Sequence changes in a nanobody modelled against a bacterial DnaA C-terminal domain-containing protein

The starting design was a 116-residue nanobody (VHH) modelled on a bacterial protein containing the C-terminal domain of the chromosomal replication initiator DnaA.

Target sequence, possibly a single domain: MPDHIHKEIPQQRSLGKSVEPEKVLEKAAGILNCDLDDIRHLRRISRSTKDDRDLLVYLIWKTCMLPNKGTGRLFGMTYSAVSHILSSMRTRMQKEYDLRAKYKHIYSLCKM

Starting nanobody: QVQLQESGGGLVQAGGSLRLSCVASGRISSSSTMVWFRQAPGKERKFVAAIKRTRSNSAESVKGRFTISRDNAKNTVHLQMNSLKPEDTAVYYCHSLDFRTLAAYWGKGTQVTVSS

Structure prediction before any mutation:
Amino acid sequence: MPDHIHKEIPQQRSLGKSVEPEKVLEKAAGILNCDLDDIRHLRRISRSTKDDRDLLVYLIWKTCMLPNKGTGRLFGMTYSAVSHILSSMRTRMQKEYDLRAKYKHIYSLCKM
Amino acid sequence: QVQLQESGGGLVQAGGSLRLSCVASGRISSSSTMVWFRQAPGKERKFVAAIKRTRSNSAESVKGRFTISRDNAKNTVHLQMNSLKPEDTAVYYCHSLDFRTLAAYWGKGTQVTVSS
Repeated sequence: MPDHIHKEIPQQRSLGKSVEPEKVLEKAAGILNCDLDDIRHLRRISRSTKDDRDLLVYLIWKTCMLPNKGTGRLFGMTYSAVSHILSSMRTRMQKEYDLRAKYKHIYSLCKM
Repeated sequence: QVQLQESGGGLVQAGGSLRLSCVASGRISSSSTMVWFRQAPGKERKFVAAIKRTRSNSAESVKGRFTISRDNAKNTVHLQMNSLKPEDTAVYYCHSLDFRTLAAYWGKGTQVTVSS
């Protein structure tokens, strides 16, 4: 298996600015019009909400450099659930143009 | 090809209200997300509120004060801004995005100035 989902975080020099994952998540969810309370508190969510959740999990992991456990805290899910989502999303990002484009657009708006 | 035009900006005293409108010149899918952003002088453009179909969401700093709404028959989105504060002063931009087609459009912005 060439890919793995785990606690690996990109190396960064000490010149980086502080990253506030909760603020990034709130902005991204707002743009997606995704209800974070539903994601965090309901065990059953719609397919479209699940897809947006998975995109948000991937965004937070990639841009905020959180380990999977920290990412899980933000979404009210286990480390293993995060690992599963990230493994699936990494594959989908490589193969699905529309998902990649959606991610890049959300990322661009979050940087603003 | 779609053009977005904001209107309704202006000068208002703190505590006052304004209603911004954003009119699309062409067809916008009812499933598109309509978003308001704002940009204060010397600062980055920031998210204000978004609406898709009937569901809306807003930034924490404006929650309870600003309401986004949409009139699909008129291709118009509105931002009702109440209890305005000087820190709400900015150019407000309308943005339309259809995540299915990736069609995206920006308006030219409308100035909102809130005096103390």

Residues were numbered sequentially along each chain, without an antibody numbering scheme. The nanobody used both its framework and its loops. Framework residues Phe37, Arg45 and Trp106 gathered around target Met112, while Phe47 lay on target Lys27, Gly30 and Ile31. CDR2 faced the target loop running from Asn33 to Asp35, and CDR3 lay along the helix bearing target Ala101 to Leu109.

All structures and outcomes described here were computed, and none was measured. Each mutant was compared with the parent, meaning the best design up to that point.

(1) Arg53Glu reversed the charge of a CDR2 residue that had no consistent contact with the target. The mutant scored level with the parent and was not kept. Glutamate found no steady partner either, which suggested that this position lay too far from the target for its charge to matter.

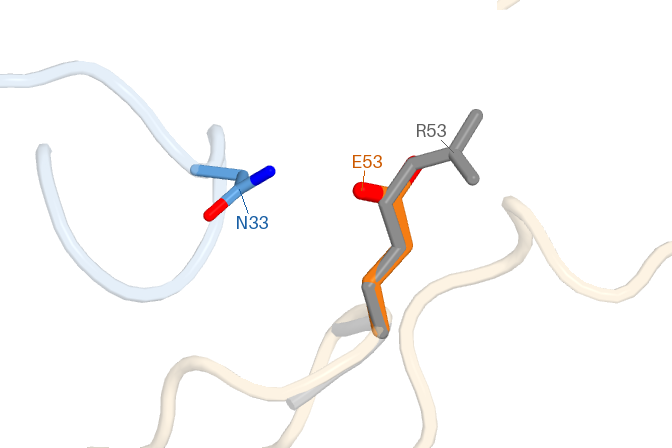
Arg53Glu near target Asn33, with the old binder laid onto the new pose; in the close-ups the old side chain is gray, the new one orange and target residues blue. Dashes in these pictures mark polar contacts in a single prediction; only those that persist from model to model count as bonds in the text.

(2) Lys52Glu in CDR2 was combined with Leu102Val in CDR3. The lysine had rested against target Asn33 and the leucine against target Ala101. The result was a predicted loss, with no reliable model of the complex. Glutamate may have been unwelcome near the acidic target Asp35, or valine too short to reach the helix, but the two effects could not be separated.

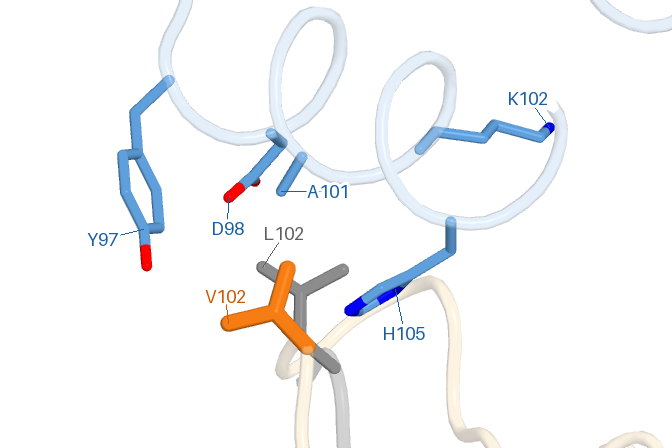
Leu102Val with target Tyr97, Asp98, Ala101, Lys102 and His105.

(3) Ile51Val removed one carbon from a CDR2 side chain that only grazed target Asn33. The prediction was essentially unchanged, and the parent stood. Valine grazed the same residue, as expected of a conservative change at the margin. Elsewhere, nanobody Phe37 picked up target Ile31 and the backbone of nanobody Glu60 hydrogen-bonded to target Glu26, without evident benefit.

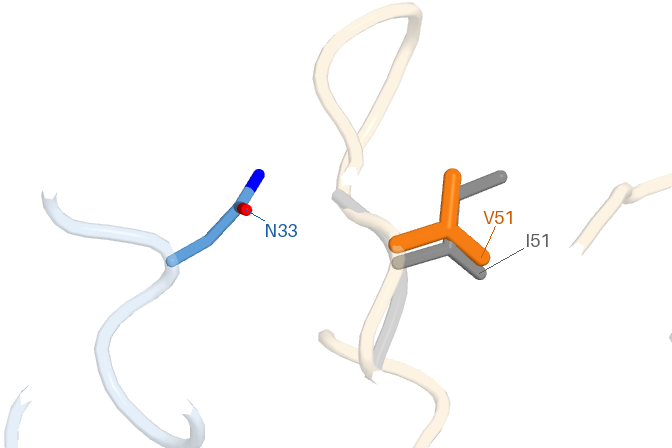
Ile51Val beside target Asn33.

(4) Thr33Tyr put an aromatic ring in CDR1, where the threonine had lightly touched target Ile31. This mutant scored below the parent and could not be placed on the target with confidence. The much larger side chain may have lacked room beside the target helix, although there was no dependable structure to confirm this.

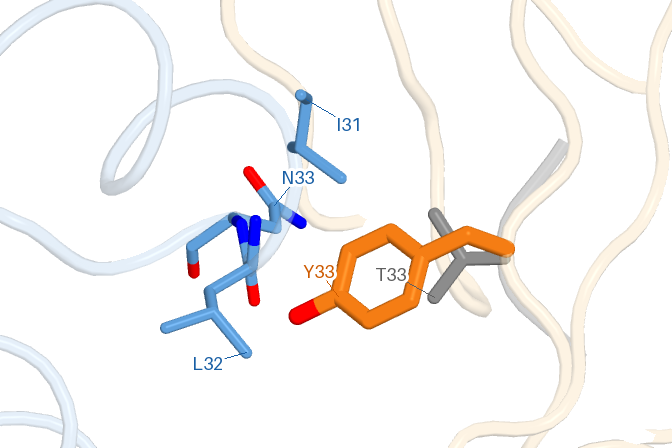
Thr33Tyr laid onto the earlier design's pose, with target Ile31, Leu32 and Asn33.

(5) Leu97Phe and Phe99Tyr were made together in CDR3. The leucine had packed against target His105, and the phenylalanine against target Leu32, Lys102 and Ile106. The pair was neutral and was not carried forward. The new Phe97 still met target His105, while Tyr99 retained target Leu32 and Lys102 but lost Ile106. Contacts appeared between nanobody Phe37 and target Ile31, the nanobody Arg45 backbone and target Lys27, and nanobody Leu102 and target Tyr97. These may have offset the lost packing.

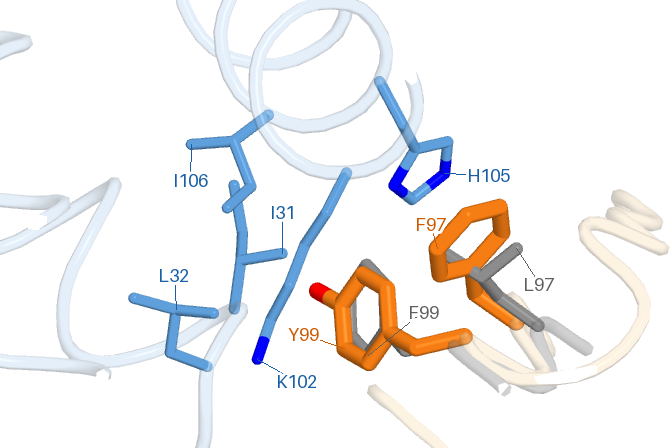
Leu97Phe and Phe99Tyr with target Ile31, Leu32, Lys102, His105 and Ile106.

(6) Asn57Tyr enlarged a CDR2 residue that lay against target Gly30. A predicted loss followed, and the binding mode became uncertain. Because glycine has no side chain, a residue packed on it sits close to the target backbone, where a broad, rigid ring was plausibly hard to accommodate.

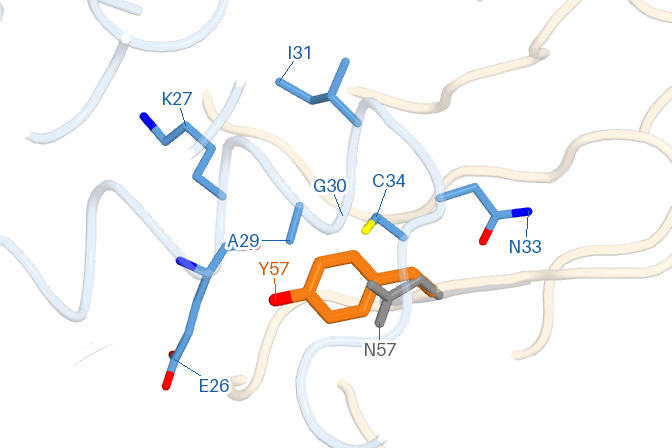
Asn57Tyr laid onto the earlier design's pose, with target Ala29, Gly30, Asn33 and Cys34 among the surrounding residues.

(7) His95Ser shortened a CDR3 residue that hydrogen-bonded to target His105 and packed against target Leu109. The mutant fell below the parent and gave no trustworthy pose. Serine can form hydrogen bonds, but it probably lacked the reach and bulk to fill the space between these two helix residues.

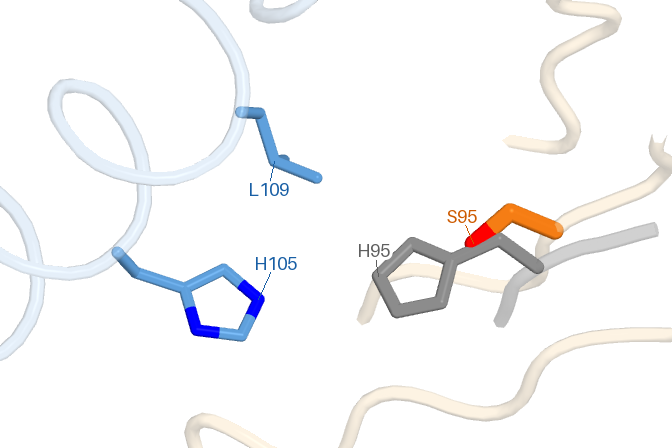
His95Ser facing target His105 and Leu109.

(8) Leu102Arg replaced the CDR3 leucine that rested on target Ala101 with a long, positively charged residue. This brought a predicted gain, and the mutant became the parent. The arginine formed a salt bridge with target Asp98, about one helical turn from the alanine. Reaching an acidic partner apparently counted for more than the small hydrophobic contact it replaced.

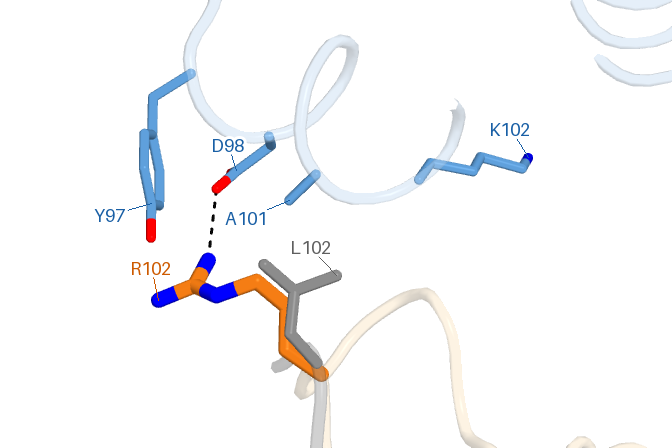
Leu102Arg with target Tyr97, Asp98, Ala101 and Lys102.

(9) Phe99Thr removed the CDR3 ring that sat among target Leu32, Lys102 and Ile106. The mutant scored far below the parent, and no convincing complex was obtained. The ring had bridged two target helices through aliphatic side chains, including the stem of the lysine. A small, partly polar threonine would be expected to leave much of that surface uncovered.

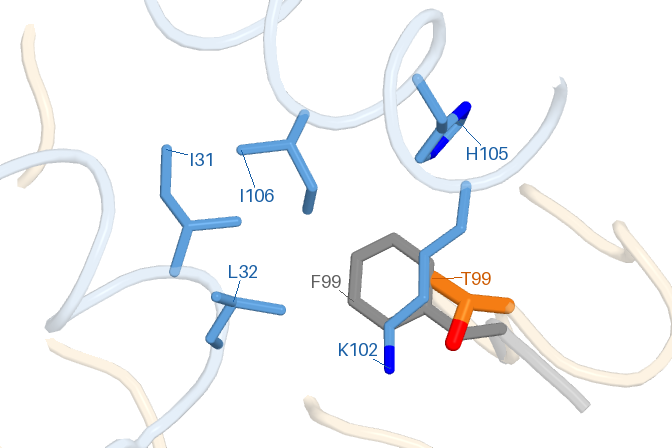
Phe99Thr with target Ile31, Leu32, Lys102, His105 and Ile106.

(10) Arg55Asn altered a CDR2 residue that packed on target Asn33 and Asp35 and formed a salt bridge with the latter. There was no appreciable difference from the parent, which was retained. Asn55 lacked the salt bridge and held target Asn33 through a hydrogen bond from its own backbone. Unlike the ion pair introduced in mutant 8, this one seemed to contribute little.

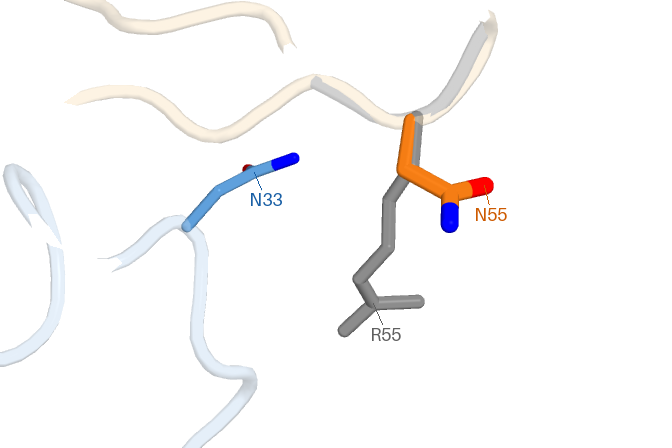
Arg55Asn near target Asn33, with the old binder laid onto the new pose.

(11) Ala50Ser in CDR2 was paired with Phe99Asn in CDR3. The alanine had brushed target Gly30 and Ile31, and the phenylalanine had packed on target Leu32, Lys102 and Ile106. Together they scored on a par with the parent and were not adopted. Ser50 hydrogen-bonded to target Asn33 and the target Gly30 backbone, whereas Asn99 only skimmed target Ser48 and Lys102.

The rest of the interface also shifted. Nanobody Lys52 gained a hydrogen bond to target Ser48 and a salt bridge to target Asp52, and nanobody Arg102 packed on target Asp98. Nanobody Phe47, His95 and Trp106 lost their packing on target Lys27, Leu109 and Met112, respectively. New polar contacts may have balanced the lost packing.

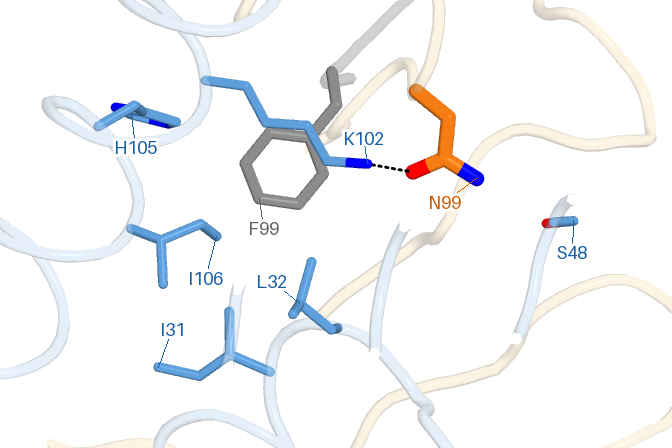
Phe99Asn with target Leu32, Ser48, Lys102 and Ile106 among the surrounding residues.

(12) Phe99Leu and Ala104Gly both made CDR3 residues smaller. The phenylalanine had contacted target Leu32, Lys102 and Ile106, while the alanine had just reached target His105. The outcome was a predicted loss, without a well-defined pose. Leucine may have covered less surface than the ring, and glycine may have loosened the loop, but neither change was examined alone.

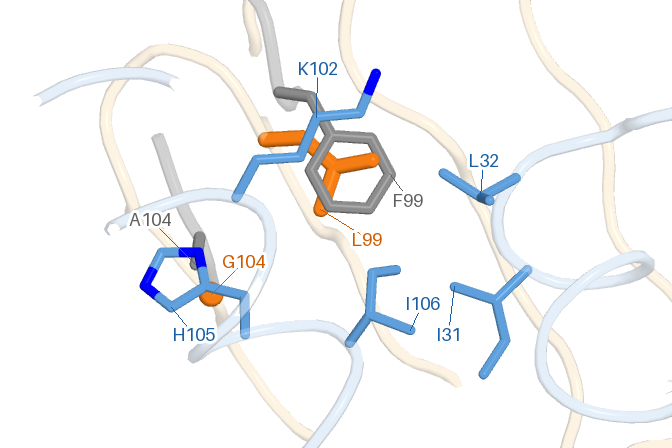
Phe99Leu and Ala104Gly with target Ile31, Leu32, Lys102, His105 and Ile106.

(13) Phe99Tyr, this time alone, added a hydroxyl to the ring lying against target Leu32, Lys102 and Ile106. It scored below the parent. Of those partners, tyrosine kept only the lysine, suggesting that the hydroxyl fitted poorly against the hydrophobic pair. The same change had been tolerated in mutant 5, where Leu97Phe or the different residue at nanobody position 102 may have compensated.

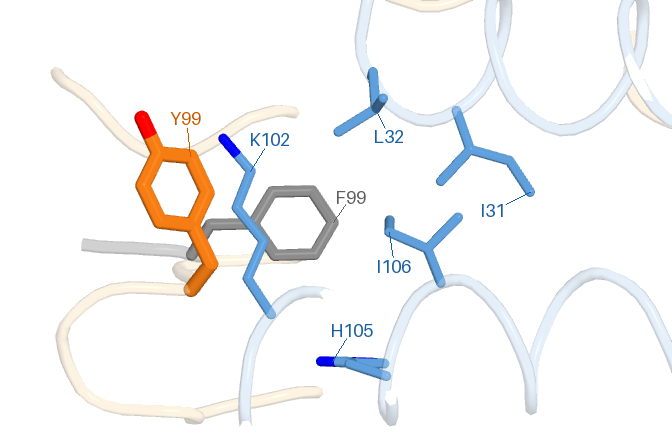
Phe99Tyr with target Ile31, Leu32, Lys102, His105 and Ile106.

(14) Ala50Ser, also alone, added a hydroxyl to the CDR2 residue in slight contact with target Gly30 and Ile31. The predicted gain was large, and this mutant became the parent. Ser50 hydrogen-bonded to target Asn33 and the target Gly30 backbone, and nanobody Asn57 gained a hydrogen bond to the target Cys34 backbone. Serine appeared to satisfy polar groups where the target helix turned into a loop, while adding little bulk. In mutant 11, Phe99Asn had probably cancelled this benefit.

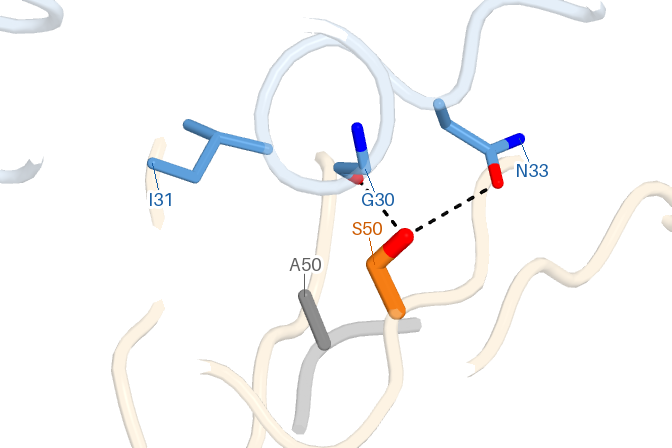
Ala50Ser with target Gly30, Ile31 and Asn33.

(15) Arg55Asn was made in the new parent, where the arginine contacted target Asn33 through a hydrogen bond from its own backbone. The mutant again scored about level and was set aside. Asparagine preserved that bond and added one to the backbone of target Asn33. A main-chain contact is available to either residue, which may explain why the exchange mattered so little.

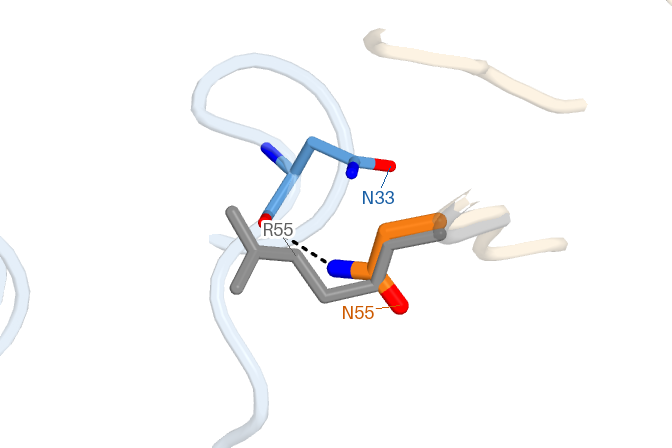
Arg55Asn beside target Asn33.

(16) Ser50Ile and Ser56Ala removed two hydroxyls from CDR2. Ser50 had hydrogen-bonded to target Gly30 and Asn33, whereas Ser56 had been only marginally in touch with target Asn33. A large predicted loss resulted, and the complex could not be modelled reliably. Ser50Ile was the likelier cause, since it put a branched hydrocarbon where the side-chain hydrogen bonds had been, but a contribution from Ser56Ala could not be excluded.

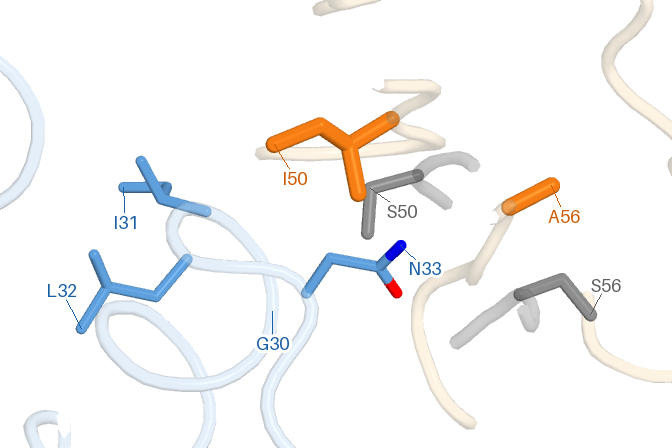
Ser50Ile and Ser56Ala with target Gly30, Ile31, Leu32 and Asn33.

(17) Ser56Asn lengthened the CDR2 residue at the fringe of target Asn33. The prediction hardly moved, so the parent remained. Asparagine made the same glancing contact. Nanobody Phe37 lost its packing on target Leu109, and nanobody His95 its hydrogen bond to target His105, both without apparent cost. The loss in mutant 7 may therefore have owed more to missing bulk than to that bond.

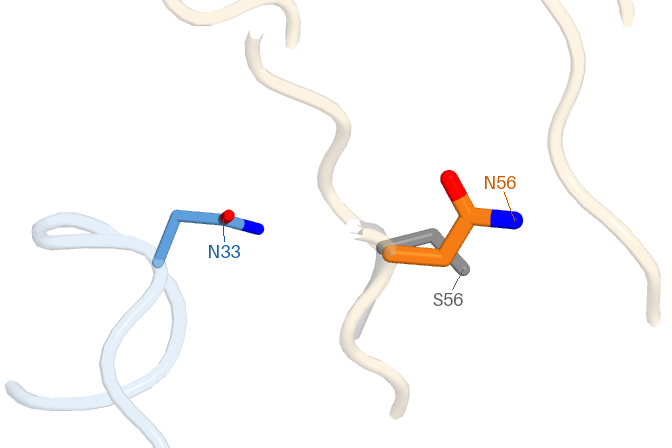
Ser56Asn beside target Asn33.

(18) Asn57Met in CDR2 was combined with Ala104Ser in CDR3. The asparagine had hydrogen-bonded to the target Cys34 backbone, and the alanine had grazed target His105. The mutant scored above the parent, and both changes were kept. Met57 lay along target Asn33, Cys34 and Asp35, while Ser104 remained peripheral and nanobody His95 lost its hydrogen bond to target His105. Flexible methionine may have followed the loop in a way that tyrosine, tried in an earlier parent, could not. Its share of the gain was not isolated.

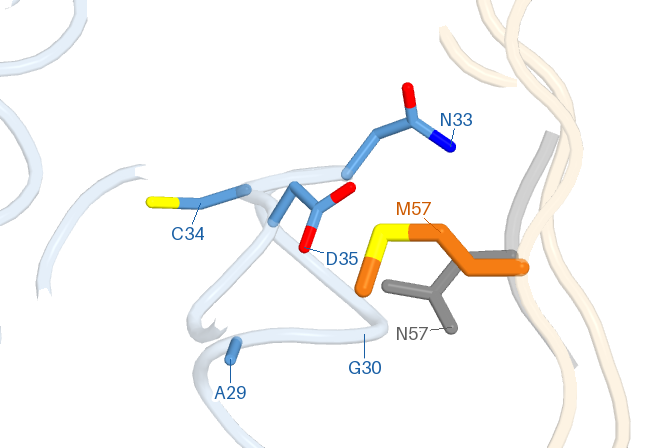
Asn57Met with target Ala29, Gly30, Asn33, Cys34 and Asp35.

Mutant 18 was the best design overall, carrying Ala50Ser, Asn57Met, Leu102Arg and Ala104Ser. It scored far above the starting design, and its interface was predicted with confidence.

Final nanobody: QVQLQESGGGLVQAGGSLRLSCVASGRISSSSTMVWFRQAPGKERKFVASIKRTRSMSAESVKGRFTISRDNAKNTVHLQMNSLKPEDTAVYYCHSLDFRTRASYWGKGTQVTVSS

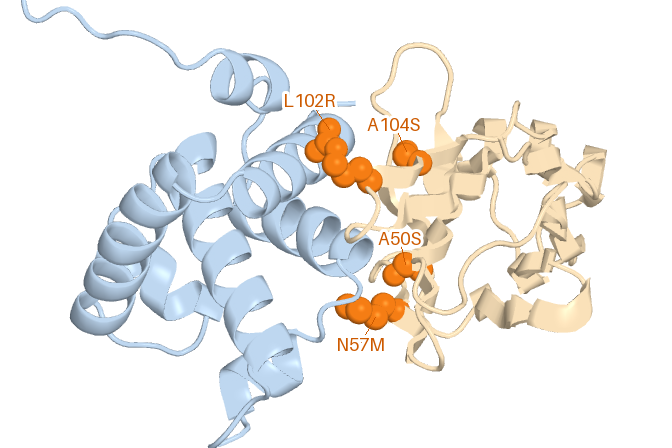
The whole final complex, with the target in pale blue, the nanobody in pale orange and side chains that differ from the start as orange spheres.

Against this target, the predictions favored hydrophobic coverage of the helices and a close polar fit at the adjoining loop. Nanobody position 99 was best served by phenylalanine, which finally packed on target Leu32, Lys102, His105 and Ile106, and position 95 did better with histidine than serine against target Leu109. Framework Phe37, Arg45, Phe47 and Trp106, never varied, together covered target Lys27, Gly30, Ile31, Leu109 and Met112.

Nanobody position 50 favored a small hydroxyl-bearing side chain able to bond with target Gly30 and Asn33, and position 57 appeared to suit a flexible methionine. Arginine was preferred at nanobody position 102, although its salt bridge to target Asp98 was not among the final contacts. Nanobody positions 51, 53 and 55 tolerated the changes tried, as did position 56 with asparagine.

The predictions argued against tyrosine at nanobody positions 33 and 57, against shrinking the side chain or adding polarity at 99, and, less certainly, against a bulky hydrophobic residue in place of Ser50.